Scientist: How does a binder grip a site that mixes a strand's polar backbone with aromatic side chains and glutamates? The target is a bacterial histone acetyltransferase HPA2-like acetyltransferase: MQVKKFSEAELVALLENPNNPIFVFELEGQVVGHLFCELSTATGDVLEPVKTLFIDDLCVANSARSQKIGEQLYEFALSYAKEQGCHNLTLDVWADNAGAVRFYERQGMKPQKFRMEQIIE

The starting minibinder has 83 residues: DSDKYQRILAIFRDPDTGKLLVATVTVSDDGVTVSLRDLKGNGDVKDYEVEAFLNEDGTAVIVIVRNKETNTEQTFTLPLLKQ

Colleague: Its first strand pairs through backbone hydrogen bonds with target Ile22, Val24 and Glu26, while its sixth strand and tail lie against the helix bearing target Phe76. All structures and outcomes here come from computation, not experiment.

Scientist: Is the binder substitution p.Tyr5Lys a gain or a loss for binding?

Colleague: A predicted gain, so this variant becomes the reference, the design we build on and compare against. Lys5, in a loop, keeps the backbone bond to target Glu28 but gives up tyrosine's packing there and its contacts with Gly29. The benefit may come from new packing elsewhere, including binder Phe76 against target Phe23.

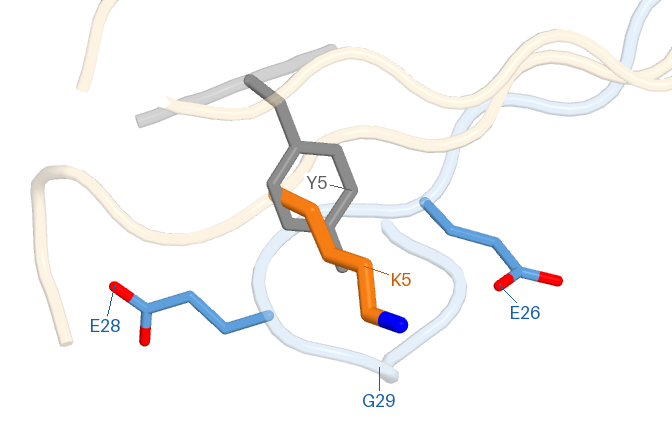
The p.Tyr5Lys site, with the old side chain gray, the new one orange, and target Glu26, Glu28 and Gly29 blue. Only one of the repeated predictions is pictured each time, with dashes for its possible hydrogen bonds; the discussion ignores those that don't recur across predictions.

Scientist: With p.Arg7Tyr, p.Ile8Val and p.Pro79Leu, would binding suffer?

Colleague: Yes, predicted binding suffers badly, and no reliable complex emerges. In the reference, Arg7 meets target Glu26, while Ile8 and Pro79 both touch target Phe25. Disturbing that shared packing may contribute.

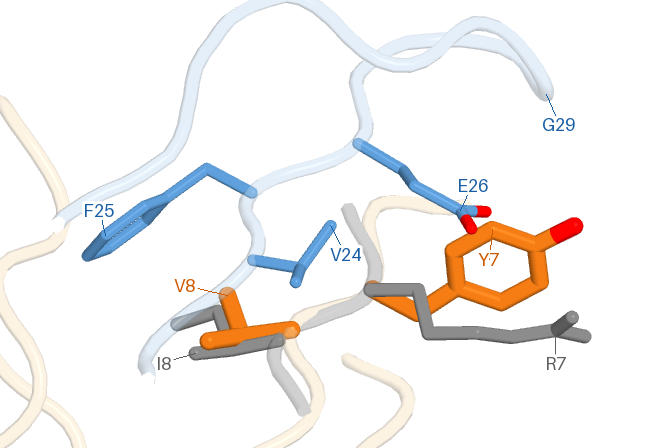
The p.Arg7Tyr and p.Ile8Val substitutions overlaid on the reference pose, with target Val24, Phe25 and Glu26.

Scientist: Do p.Gln6Asp, p.Leu20Phe and p.Pro79Glu favor binding or disfavor it?

Colleague: They strongly disfavor it in the prediction, leaving the binder's placement uncertain. Gln6 normally rests against target Leu27, Leu20 against target Leu15, and Pro79 against target Phe25 and Phe76. Such nonpolar surfaces probably suit the two new carboxylates poorly.

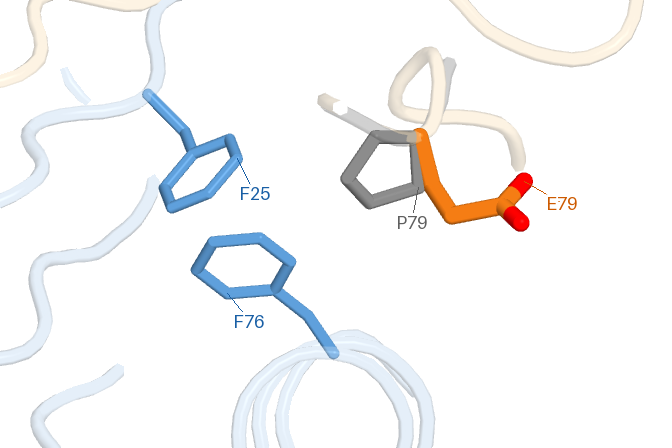
The p.Pro79Glu substitution overlaid on the reference pose, with target Phe25 and Phe76.

Scientist: Is binding enhanced by p.Arg7Glu, p.Arg13Tyr, p.Lys40Gln and p.Thr77Val?

Colleague: No, predicted binding is greatly diminished, with no trustworthy arrangement. The original arginines contact target Glu26 and Pro18, Lys40 meets target Val12, and Thr77 grazes the helix. Glu7 could repel target Glu26, though its effect isn't isolated.

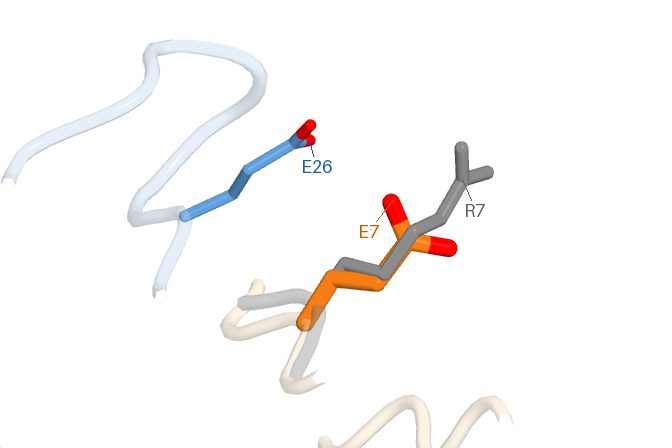
The p.Arg7Glu substitution beside target Glu26.

Scientist: Does p.Phe76Leu bring stronger binding than the reference?

Colleague: No, modelled binding weakens. This sixth-strand residue loses its packing against target Phe23 and only brushes target Tyr80 and Glu83. Binder Pro79 and Leu81 also lose contacts, suggesting that the ring helps seat this end of the reference.

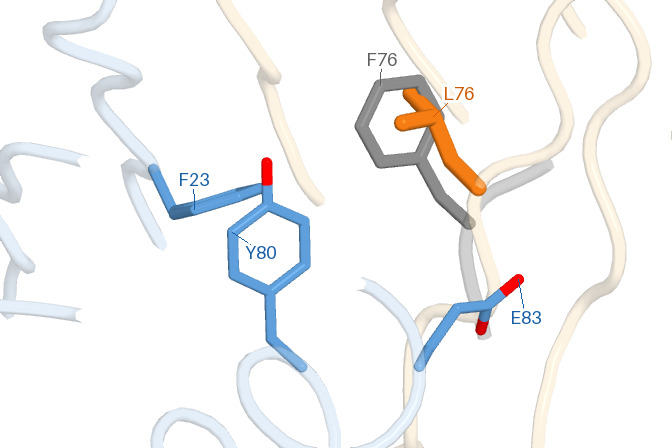
The p.Phe76Leu substitution with target Phe23, Tyr80 and Glu83.

Scientist: What would you expect from p.Ala10Met, p.Phe12Arg and p.Lys40Asp?

Colleague: Expect stronger binding; all three carry forward. On the first strand, Met10 keeps alanine's contact with target Phe23, and Arg12 settles against target Pro21, which phenylalanine hardly reaches. Loop residue 40 lets go of target Val12. Long, flexible strand side chains may fit better, although binder Phe76 and Leu78 both leave target Phe23.

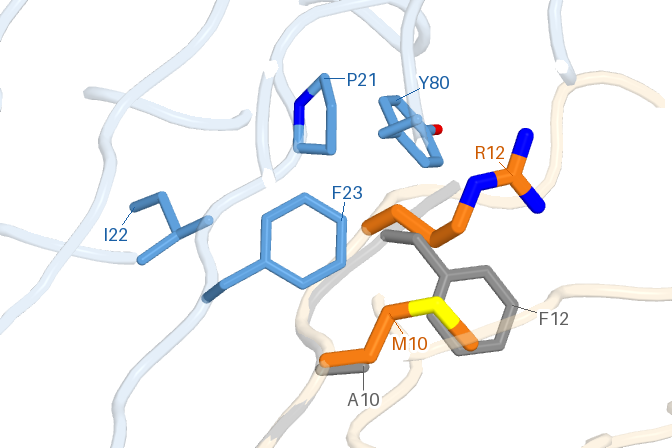
The p.Ala10Met and p.Phe12Arg substitutions with target Pro21, Ile22, Phe23 and Tyr80.

Scientist: Are p.Arg7Trp, p.Arg37His and p.Thr77His a gain or a loss?

Colleague: A large predicted loss, with no dependable docking. In the reference, Arg7 forms a salt bridge with target Glu26, Thr77 hydrogen-bonds to target Glu83, and Arg37 has no stable partner. Bulky rings may disrupt those polar pairings.

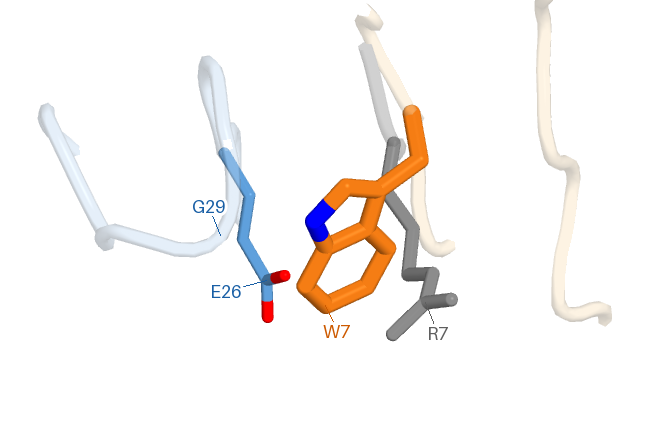
The p.Arg7Trp substitution overlaid on the reference pose, with target Glu26 and Gly29.

Scientist: Would binding suffer with p.Leu9Ile, p.Phe76Tyr and p.Leu81Lys?

Colleague: Yes, severely, by prediction. Ile9 adds packing against target Val24 and Glu26, and Tyr76 adds a backbone bond to target Glu83. But tail residue 81 trades target Leu27 and Gln72 for Lys68, plausibly exchanging a nonpolar anchor for charge repulsion.

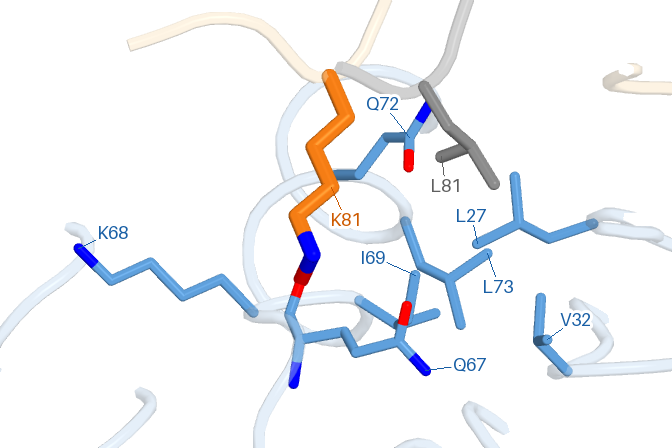
The p.Leu81Lys substitution with target residues including Leu27, Lys68 and Gln72.

Scientist: Do p.Leu9Ser, p.Ala23Ile, p.Phe76Leu and p.Leu78Phe favor binding or disfavor it?

Colleague: They favor it in the model, giving a new reference. Ser9 keeps the backbone bond to target Val24, Ile23 makes no lasting target contact, and Leu76 loosens from target Tyr80. Phe78 takes over leucine's contact with target Phe76, which binder Ile8 now also reaches, while Met10 gains target Tyr80. Better aromatic packing may explain the gain. Notice that p.Phe76Leu, unfavorable alone earlier, carries forward in this combination.

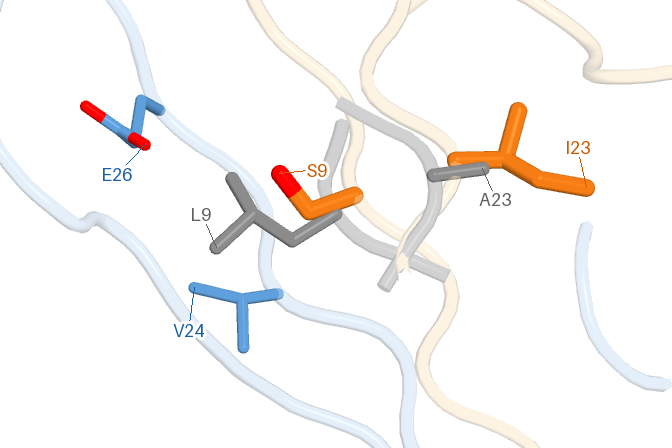
The p.Leu9Ser and p.Ala23Ile substitutions with target Val24 and Glu26.

Scientist: Is binding enhanced by p.Arg7Phe, p.Arg12Tyr and p.Leu76Ile?

Colleague: No, computed binding is much diminished. The binder shifts, with Phe7 against target Phe25 and Leu27, and neither Tyr12 nor Ile76 holding the target. Losing Arg12's bond to target Pro18 and Lys5's to target Glu28 may outweigh the new packing.

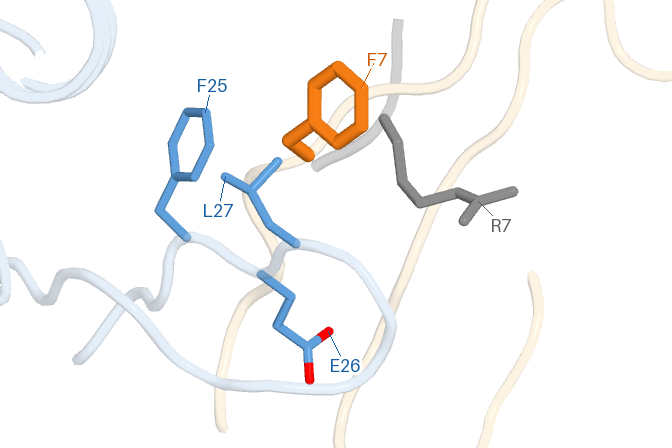
The p.Arg7Phe substitution with target Phe25, Glu26 and Leu27, the old binder overlaid on the new pose.

Scientist: Do p.Ser9Ile, p.Met10Leu, p.Arg12Asn and p.Arg13Pro bring stronger binding?

Colleague: No, predicted binding weakens sharply. Ile9 preserves strand pairing, but Leu10 misses target Tyr80. The arginines' hydrogen bonds to the backbone of target Leu15, Glu16 and Pro18 vanish, probably because asparagine is too short and proline has no donor.

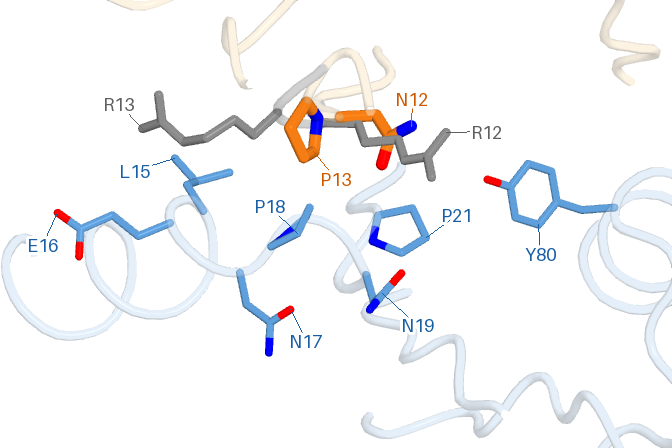
The p.Arg13Pro and p.Arg12Asn substitutions with target residues including Leu15, Glu16, Pro18 and Pro21.

Scientist: What would you expect from p.Ser9Leu, p.Met10Lys, p.Arg12Phe and p.Phe78Leu?

Colleague: Expect much weaker binding. Leu9 keeps the backbone pairing, but Lys10 loses target Tyr80, Phe12 loses target Pro18 and Pro21, and Leu78 loses target Phe76. Strand pairing apparently cannot make up for those side-chain contacts.

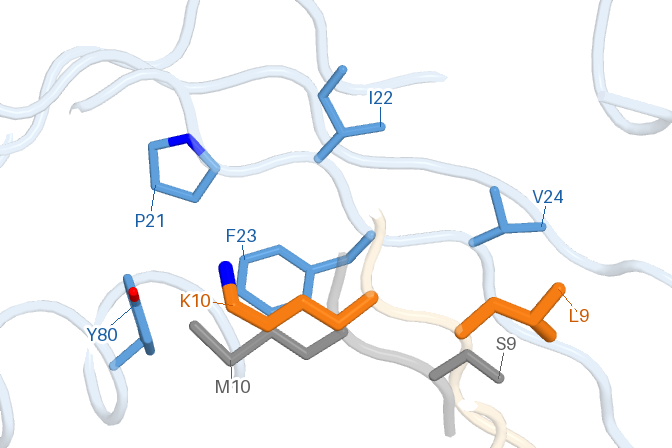
The p.Met10Lys and p.Ser9Leu substitutions with target residues including Phe23, Val24 and Tyr80.

Scientist: Do p.Ile8Leu, p.Ile11Met, p.Gln74Leu and p.Phe78Trp amount to a gain or a loss?

Colleague: A predicted loss. Each adds a target contact, with Phe23, Leu15, Glu83 and Phe25 respectively. However, binder Thr77 loses its hydrogen bonding to target Glu83, and Gln6 leaves target Leu27. Extra nonpolar contact may not repay those losses.

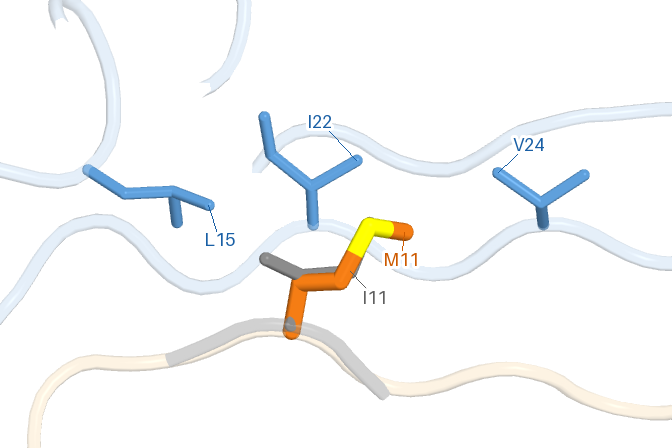
The p.Ile11Met substitution with target Leu15, Ile22 and Val24.

Scientist: Would binding suffer with p.Lys4Arg, p.Ser9Arg, p.Met10Ile and p.Ile11Leu?

Colleague: Yes, modelled binding suffers greatly. Arg9 gains a salt bridge to target Glu26, and binder Leu11 gains target Leu11 and Leu15. Meanwhile Arg4 loosens from target Glu28, Ile10 misses target Tyr80, and Arg12 and Arg13 lose bonds to target Pro18 and Glu16. These mixed changes don't readily explain so large a drop.

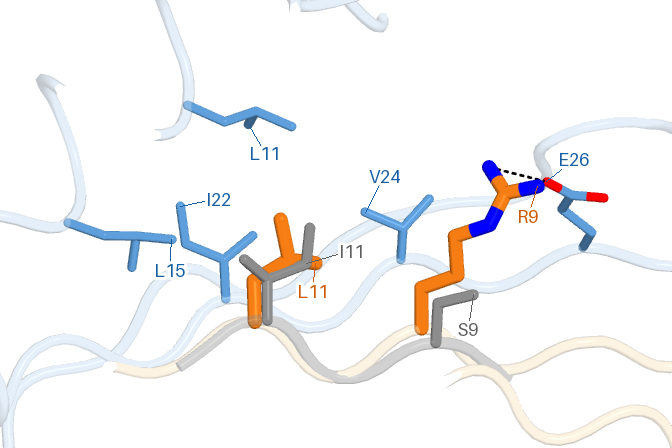
The p.Ile11Leu and p.Ser9Arg substitutions with target Leu11, Leu15, Ile22, Val24 and Glu26.

Scientist: Do p.Phe78Ile, p.Pro79Ile and p.Lys82Leu favor binding or disfavor it?

Colleague: They are predicted to disfavor it heavily, yielding no credible complex. In the reference, Phe78 and Pro79 press against target Phe76, and Lys82's backbone bonds to target Gln72. Shape probably matters here as well as hydrophobicity.

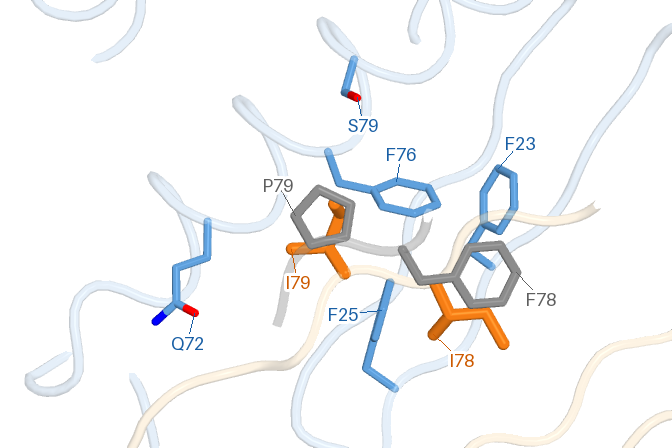
The p.Pro79Ile and p.Phe78Ile substitutions with target residues including Gln72, Phe76 and Ser79.

Scientist: Is binding enhanced by p.Arg12Leu alone?

Colleague: No, it is sharply diminished in the prediction. Leucine loses both the hydrogen bond to target Pro18's backbone and the packing against target Pro21, and binder Pro15 leaves Pro18 too. This suggests that the target loop needs arginine's reach and polar tip.

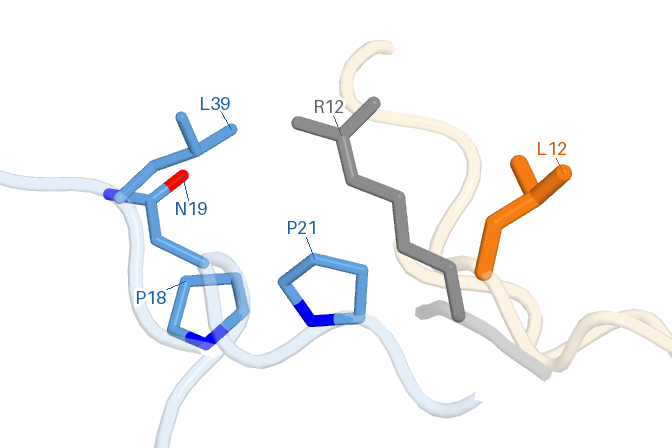
The p.Arg12Leu substitution with target Pro18, Asn19, Pro21 and Leu39.

Scientist: Does p.Leu81Lys alone bring stronger binding?

Colleague: No, computed binding weakens greatly. Lysine keeps target Gln72 but loses Phe25 and Leu27, and the distant binder Arg12 and Arg13 lose contacts too. Both variants carrying this substitution suggest that a charge is ill suited to this nonpolar patch.

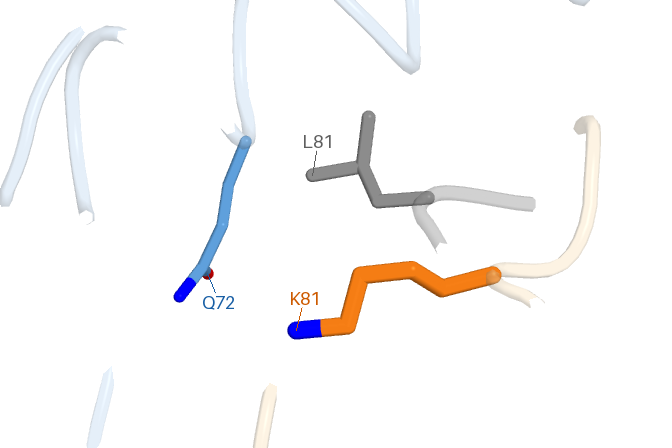
The p.Leu81Lys substitution with target Gln72, the old binder overlaid on the new pose.

Scientist: Which design comes out best overall?

Colleague: The one carrying p.Tyr5Lys, p.Leu9Ser, p.Ala10Met, p.Phe12Arg, p.Ala23Ile, p.Lys40Asp, p.Phe76Leu and p.Leu78Phe. Its interface is confidently modelled, and its predicted binding is far better than the starting design's: DSDKKQRISMIRRDPDTGKLLVITVTVSDDGVTVSLRDLDGNGDVKDYEVEAFLNEDGTAVIVIVRNKETNTEQTLTFPLLKQ

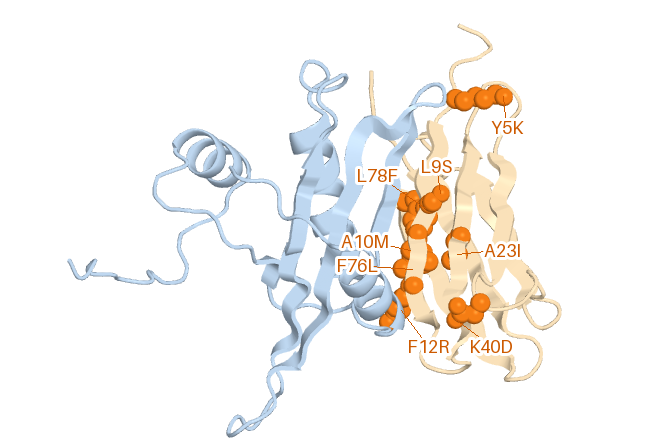
The final complex, with the target pale blue, the binder pale orange and the substituted side chains as orange spheres.

Scientist: So what does this target want from a binder?

Colleague: The predictions favor backbone pairing from binder positions 5, 7, 9 and 11 to target Glu28, Glu26, Val24 and Ile22. Alongside it, they favor well-fitted nonpolar side chains, namely Ile8, Met10, Phe78, Pro79 and Leu81, over target Phe23, Phe25, Leu27, Phe76 and Tyr80. They also favor long hydrogen-bond donors, Arg12 and Arg13, reaching the target backbone at Leu15, Glu16 and Pro18.

Single substitutions support Lys5, Arg12 and Leu81 most directly, while the other preferences are inferred from combinations. The predictions argue against a nonpolar residue at binder position 12, lysine at 81, and extra packing bought at the cost of existing hydrogen bonds. They also counsel keeping Arg7 and Pro79, since every variant replacing either fares far worse, although neither is changed alone.